The site on this target, a NifU N-terminal domain-containing protein of the NIF iron-sulfur cluster assembly system, posed a mixed chemical problem. Its helices carried hydrophobic side chains beside acidic ones, with basic residues nearby, so a binder had to cover nonpolar surface while accommodating both kinds of charge. Every structure and binding outcome described here was computed from a model of the two proteins together, and none was measured.

Target sequence: MNDIYQELIMEHARNPRNVGVIRGAKKILAKNPFCGDEAEIYLKIKNNKVIDIKYQIQGCILSRASLSIFSEYIKGKSTSAVSKIKDEDIFKMIGGTPSPSRQKCVLFGCEAIHANLDTWPKKNPSTRLMTRRSQK

Starting nanobody: EVQLQESGGGLVQAGGSLRLSCAASGSIFSNKMMGWYRQAPGKQREVVAVITSDGSASYVDSVKGRFTISRDNAKNTVYLQMNSLKPEDTAVYYCNVIKGGLFEPKEWGKGTLVTVSS

The two are predicted to dock like this:
């Protein structure tokens, strides 16, 4: 089992999924304060679903693989479902709980996404908010 | 979306061999990590082998040296060669695309039954 998770990590480090940018999307900045790993994350959200995710990352093997795995996992999920993903769920995806010094390598991208989802600008297909504003 | 069909199972005596196939339709495997899983009666589904997009393979200890996973990207197919089969290898075998974690797929094929008699 450990060899299989090591293979998963190396696959995602060598062949990362969802690398790129989304033009016109809000840029989420993520940093790992312990080692200086950095990512720019872009989400496309429609009807409270993550319909696309792209990112650029500079970091270690574990941080690159973890963000690649996480990006694949959340694509197509509701923002509510993404917000409920716990640290333990992310650790299971990569094969177990890392040492304390490496946990931020795994988590910093997800933490940045979580921090931004609660305040994500709502693109309301109804003009209700604009209509209510103009009535005042 | 990928539609997966497993084949190649059957009844075989201990020490025998089988080759399983996993064919896909609807999308191309070439950039995907693929896995073979099995589920014995009354047990949970477990991974047995994985293969990366570039062809590197890894196995659980119980099948290492006996099973070989391979892929043919031109045919959009993944294989499991099973040698030196044991009664404890009896299970329904499934393939799947590995996306975001080993057990994250919710959709599975019907699988192919392997029965190893003593």
């Amino acid at each position: 089992m450990n060899d299989i998770y090591q293979e998963l990590i190396m696959e995602h480090a060598r062949n990362p999924r969802n690398v790129g940018v989304i033009r016109g999307a809000k840029k989420i900045l993520a940093k790992n304060p312990f080692c200086g790993d950095e990512a720019e994350i872009y989400l496309k959200i429609k009807n409270n679903k993550v319909i696309d995710i792209k990112y650029q990352i500079q970091g270690c093997i574990l941080s690159r693989a973890s963000l690649s795995i996480f990006s694949e996992y959340i694509k197509g999920k509701s923002t509510s479902a993404v917000s409920k993903i716990k640290d333990e769920d992310i650790f299971k995806m990569i094969g177990g709980t890392p040492s304390p010094s490496r946990q931020k390598c795994v988590l910093f991208g997800c933490e940045a996404i979580h921090a931004n989802l609660d305040t994500w600008p709502k693109k309301n297909p109804s003009t209700r908010l604009m209509t209510r504003r103009s009535q005042k | 979306e990928v539609q997966l069909q497993e084949s190649g199972g059957g009844l075989v005596q201990a020490g025998g061999s089988l080759r399983l196939s996993c064919a896909a339709s609807g999308s191309i495997f070439s950039n995907k990590m693929m896995g073979w899983y099995r589920q014995a009666p009354g047990k949970q589904r477990e991974v047995v082998a994985v293969i990366t997009s570039d062809g590197s393979a890894s196995y659980v200890d119980s099948v290492k040296g006996r099973f070989t996973i391979s892929r043919d990207n031109a045919k959009n197919t993944v294989y499991l060669q099973m040698n030196s089969l044991k009664p404890e290898d009896t299970a329904v075998y499934y393939c799947n695309v590995i996306k975001g974690g080993l057990f994250e797929p919710k959709e599975w094929g019907k699988g192919t039954l392997v029965t190893v008699s003593s």

Numbering ran sequentially along each chain, without an antibody numbering scheme. All substitutions were in the binder, and each variant was compared with the parent sequence, the best design up to that point.

## Step 1: Positions 31 and 100

With Asn31 to Asp in CDR1 and Gly100 to Lys in CDR3, the design came out far behind in the prediction. The parent's Asn31 had made a backbone hydrogen bond with target Arg17, and Gly100 another with target Glu72. The new charges looked complementary to those partners, but the variant found no reliable placement, leaving the cause unresolved.

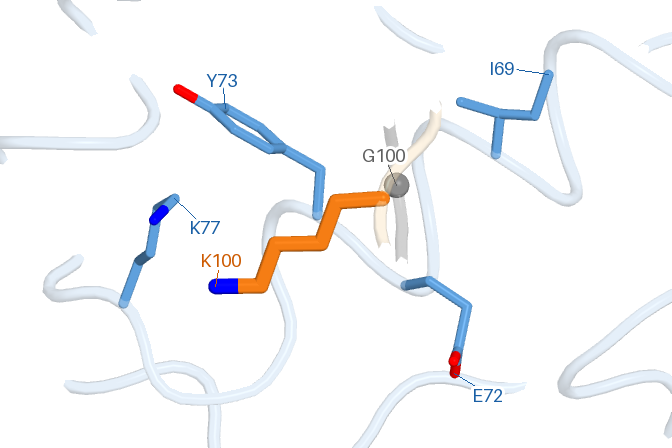
Gly100 to Lys near target Ile69, Glu72 and Tyr73, with the old residue gray, the new one orange and the target blue. Only one of the repeated predictions is pictured each time, with dashes for its possible hydrogen bonds; only those that persist from model to model count as bonds in the text.

## Step 2: Positions 33 and 52

The modelled interface deteriorated sharply with Met33 to Tyr in CDR1 and Thr52 to Asn in CDR2. Both original residues had rested against target Glu7 and Glu11, and Met33 also against Leu8. A rigid ring may have fitted worse than flexible methionine, though no dependable complex emerged to confirm this.

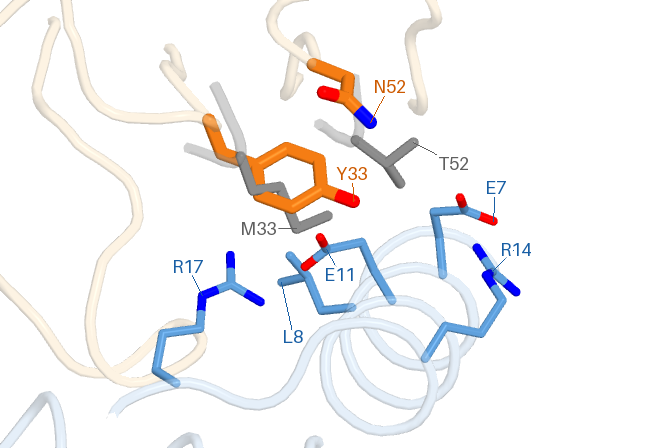
Met33 to Tyr and Thr52 to Asn beside target Glu7, Leu8 and Glu11.

## Step 3: Positions 98 and 101

Ile98 to Gly and Gly101 to Glu, both in CDR3, put the variant far behind in the prediction. Ile98 had only grazed target Leu8 and Glu72, and Gly101 target Ile69. Such light contacts did not explain why the variant's binding position became uncertain; a change in loop shape was one possibility.

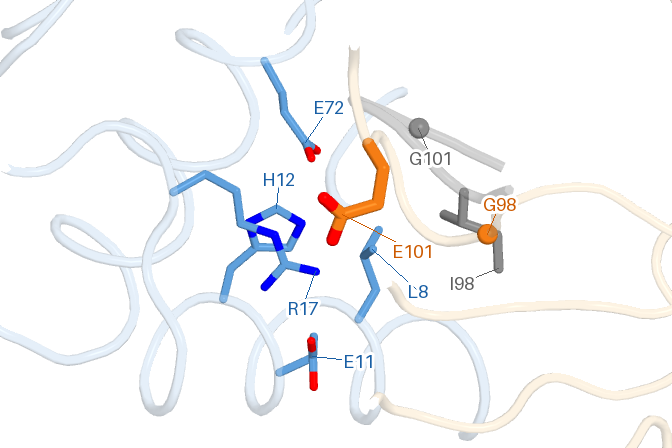
Ile98 to Gly and Gly101 to Glu, overlaid on the parent's pose near target Leu8 and Glu72.

## Step 4: Positions 50 and 102

After Val50 to Pro in CDR2 and Leu102 to Phe in CDR3, the modelled interface deteriorated. Phe102 added target Leu8 to leucine's contacts with Ile4 and Tyr5. However, Pro50 kept target Ile4 while losing Glu7, and framework Val47 lost target Met1. Proline, which lacks a backbone NH, may have distorted its strand.

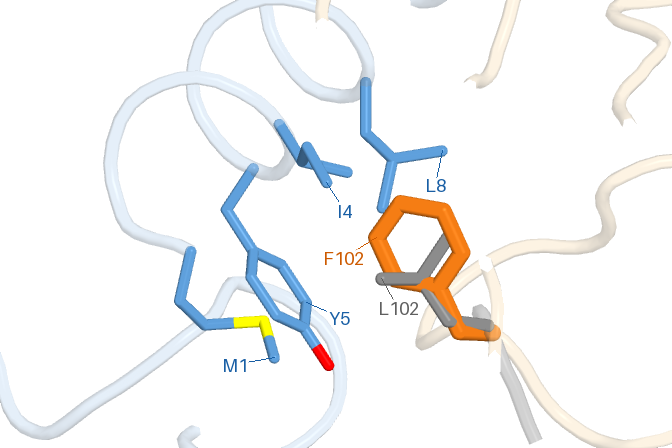
Leu102 to Phe beside target Ile4, Tyr5 and Leu8.

## Step 5: Positions 53 and 59

Two CDR2 substitutions, Ser53 to Glu and Tyr59 to Glu, came out far behind in the prediction. Ser53 had hydrogen-bonded to target Glu11 and Asn15, whereas Tyr59 merely brushed target Ile4. The variant could not be placed with confidence. Replacing a hydroxyl donor with a carboxylate beside Glu11 plausibly introduced repulsion.

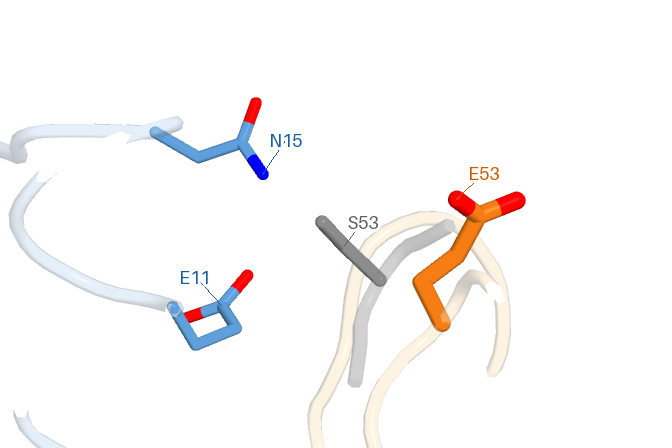
Ser53 to Glu near target Glu11 and Asn15.

## Step 6: Positions 52 and 56

The modelled interface improved with Thr52 to Ser and Ser56 to Arg in CDR2. Ser56 had scarcely reached target Glu7, but arginine lay against it and formed a salt bridge. That gain probably outweighed the like charge of target Arg14, which Arg56 also touched. The smaller Ser52 kept Glu7 and released Glu11. This variant became the parent sequence.

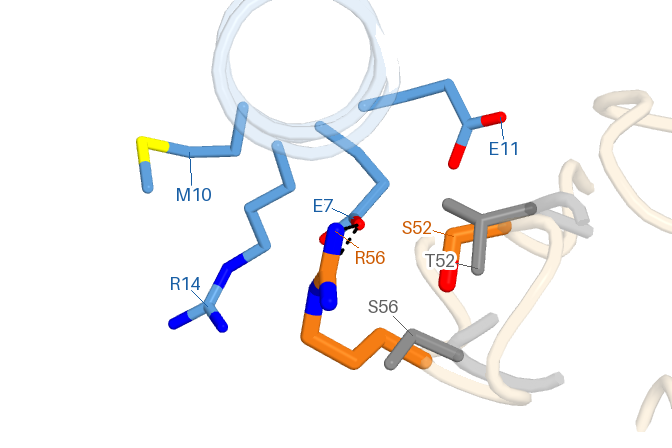
Thr52 to Ser and Ser56 to Arg near target Glu7, Glu11 and Arg14.

## Step 7: Positions 52 and 56 again

With Ser52 to Thr and Arg56 to Asn, the design fell behind in the prediction. Threonine recovered target Glu11, but short, neutral Asn56 lost the salt bridge and only skimmed target Glu7 and Arg14. This supported a role for arginine's reach and charge, without separating the two positions.

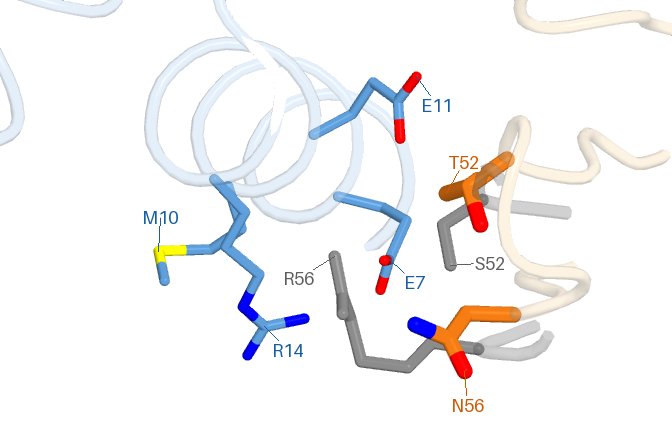
Ser52 to Thr and Arg56 to Asn near target Glu7, Glu11 and Arg14.

## Step 8: Positions 59 and 100

Tyr59 to Trp and Gly100 to Val made the modelled interface deteriorate greatly. Trp59 stayed peripheral, and binder Asn31 gained a backbone hydrogen bond with target Asn15. Val100 pressed against target Glu72 and Tyr73 but lost glycine's backbone bond to Glu72, suggesting that a side chain displaced the loop.

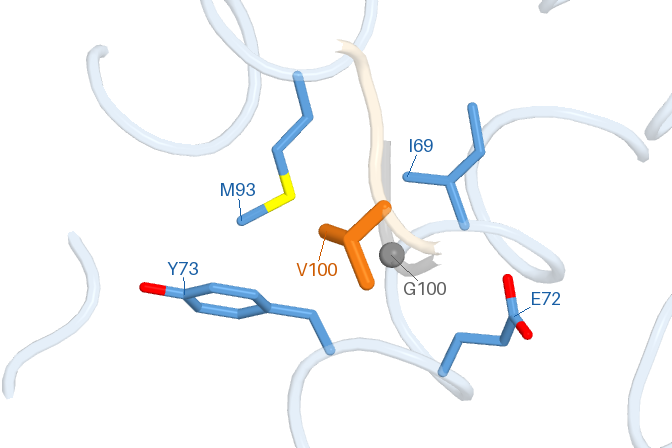
Gly100 to Val beside target Ile69, Glu72 and Tyr73.

## Step 9: Positions 56 and 101

The prediction placed Arg56 to Gln with Gly101 to Met far behind the parent. Neutral Gln56 gave up the salt bridge to target Glu7. Met101 reached target Ile4, Tyr5 and Leu8, while binder Leu102 gained target Tyr73 and binder Asp54 paired with target Arg14. Yet binder Val47 lost its packing and Gly100 its backbone bond, so the new contacts apparently came through a costly rearrangement.

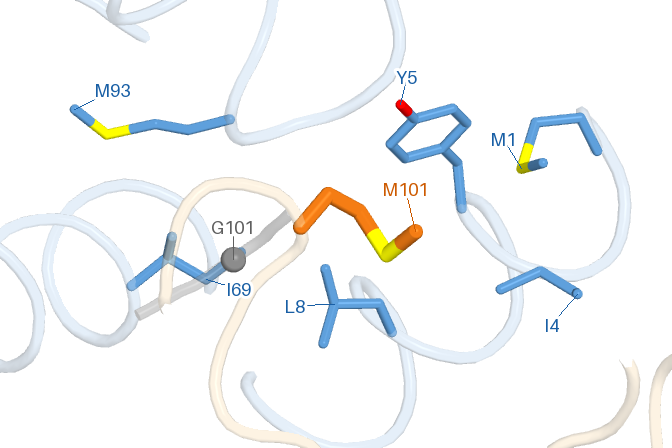
Gly101 to Met beside target Ile4, Tyr5 and Leu8.

## Step 10: Positions 53 and 99

Ser53 to Thr in CDR2 and Lys99 to Arg in CDR3 left the design about level in the prediction. Threonine preserved the hydrogen bonds to target Glu11 and Asn15 and added packing against Glu11. Arg99 met target Glu72 more loosely than lysine had. Both substitutions conserved the original chemistry, and the parent was retained.

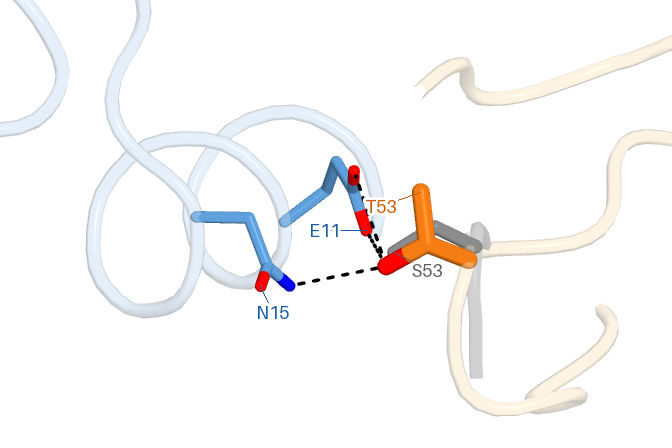
Ser53 to Thr beside target Glu11 and Asn15.

## Step 11: Positions 32 and 99

Lys32 to Asn in CDR1, together with Lys99 to Arg, came out ahead in the prediction. Asn32 hydrogen-bonded to target Arg17, which the like-charged lysine had hardly contacted. Arg99 maintained packing with target Glu72 and added backbone hydrogen bonds with target His12 and Arg17. Since Arg99 had brought no evident gain in step 10, its value probably depended on the accompanying substitution. Both were carried forward.

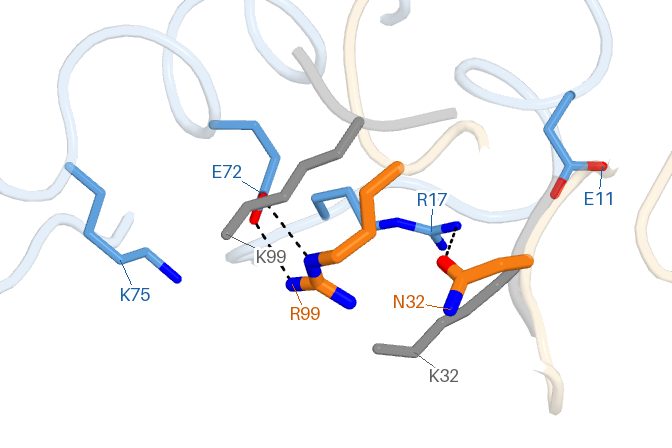
Lys32 to Asn and Lys99 to Arg near target Arg17 and Glu72.

## Step 12: Positions 59 and 100 again

A large deterioration of the modelled interface followed Tyr59 to Ser and Gly100 to Gln. Ser59 remained marginal. Gln100 lay against target Ile69, Glu72 and Tyr73, but glycine's backbone bond, now with target His12, disappeared, as did binder Arg99's packing with Glu72. All three replacements of Gly100 had fared badly, suggesting a need for glycine, although none was tested alone.

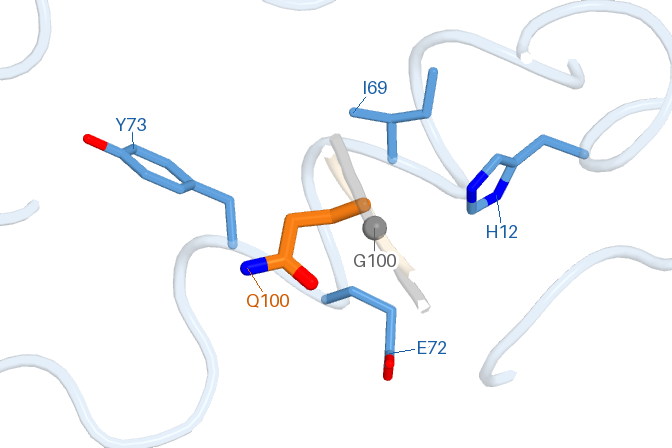
Gly100 to Gln near target His12, Ile69, Glu72 and Tyr73.

## Step 13: Positions 102 and 104

In CDR3, Leu102 to Pro and Glu104 to Phe came out behind in the prediction. Leucine had covered target Ile4, Tyr5 and Leu8, whereas proline only brushed target Met93. Phe104 made no lasting contact, forfeiting glutamate's hold on target Tyr73. Proline may have redirected the loop.

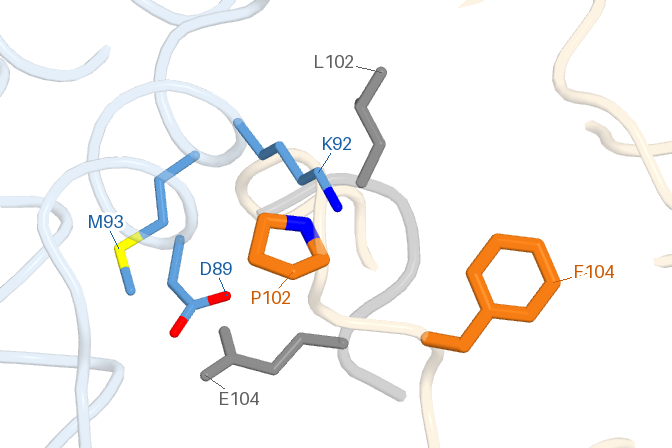
Leu102 to Pro and Glu104 to Phe near target Lys92 and Met93, with the old binder overlaid on the new pose.

## Step 14: Positions 31 and 104

Asn31 to Arg and Glu104 to Phe improved the modelled interface. Arg31 kept a backbone hydrogen bond with target Asn15 and lost the one with Arg17. With Leu102 in place, Phe104 settled against target Ile69, Glu72, Tyr73 and Met93, where glutamate had engaged only Tyr73. An aromatic ring probably suited this largely hydrophobic patch better than a carboxylate. The pair entered the parent sequence.

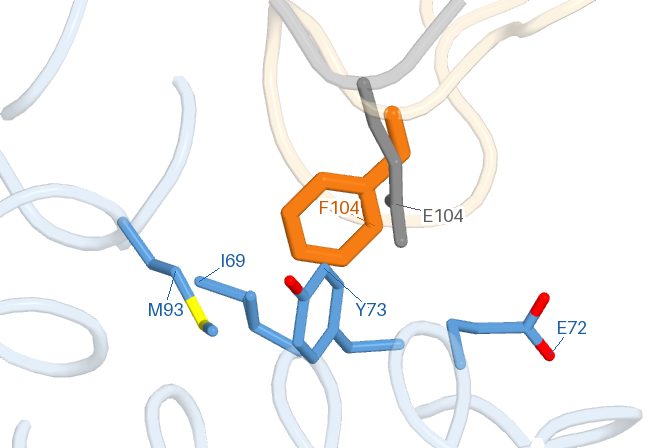
Glu104 to Phe beside target Ile69, Glu72, Tyr73 and Met93.

## Step 15: Positions 102 and 103

With Leu102 to Phe and Phe103 to Tyr in CDR3, the variant came out far behind in the prediction. Phe102 lost target Tyr5 and formed a backbone hydrogen bond with target Met93, while Tyr103 stayed at the margin. Binder Ile98 and Arg99 lost backbone bonds to target Arg17 and His12, respectively. Despite new bonds from binder Arg31 and Gly100, the loop seemed less well seated.

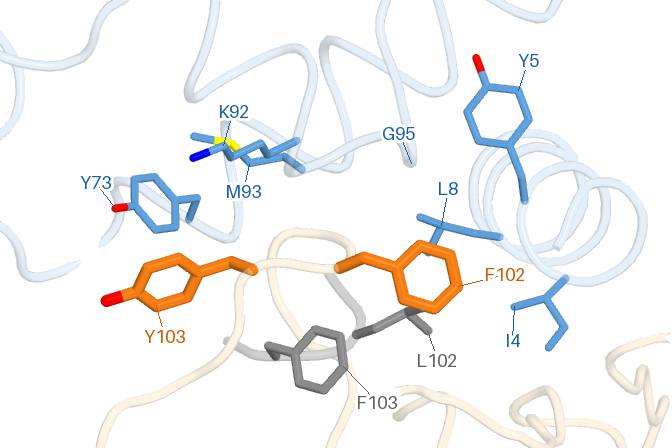
Leu102 to Phe and Phe103 to Tyr near target Ile4, Tyr5, Leu8 and Met93.

## What the target asked of a binder

The best design, from step 14, combined Asn31 to Arg, Lys32 to Asn, Thr52 to Ser, Ser56 to Arg, Lys99 to Arg and Glu104 to Phe. It came out far ahead of the start in the prediction, with a confidently modelled interface.

Final nanobody: EVQLQESGGGLVQAGGSLRLSCAASGSIFSRNMMGWYRQAPGKQREVVAVISSDGRASYVDSVKGRFTISRDNAKNTVYLQMNSLKPEDTAVYYCNVIRGGLFFPKEWGKGTLVTVSS

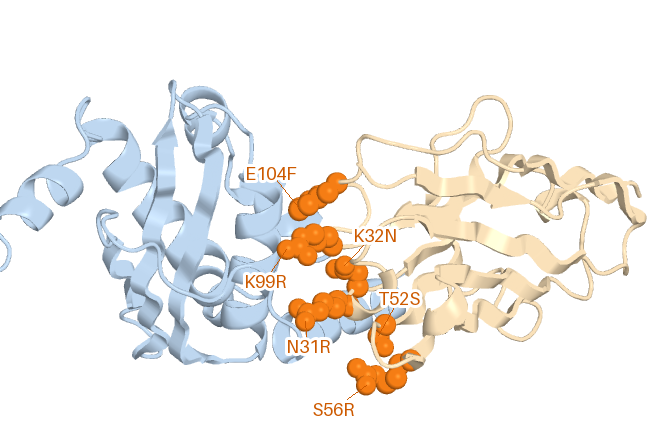
The final complex, with the target pale blue, the binder pale orange and side chains differing from the start as orange spheres.

The predictions favored hydrophobic cover for the target's N-terminal region from binder Met33, Val47, Val50 and Leu102, and an aromatic ring at 104 against target Ile69, Tyr73 and Met93. The target's acids were matched by long cationic side chains: binder Arg56 with Glu7, Lys64 with Asp3 and Arg99 with Glu72. A small hydroxyl residue at 53 suited target Glu11, and a neutral amide at 32 suited target Arg17.

Because substitutions came in pairs, the cautions remained inferences. The predictions favored keeping glycine at 100 and 101 and leucine at 102, and avoiding an acid at 53, a neutral amide at 56 or proline at 50. Extra contacts generally failed to pay when the backbone hydrogen bonds of CDR3 were lost.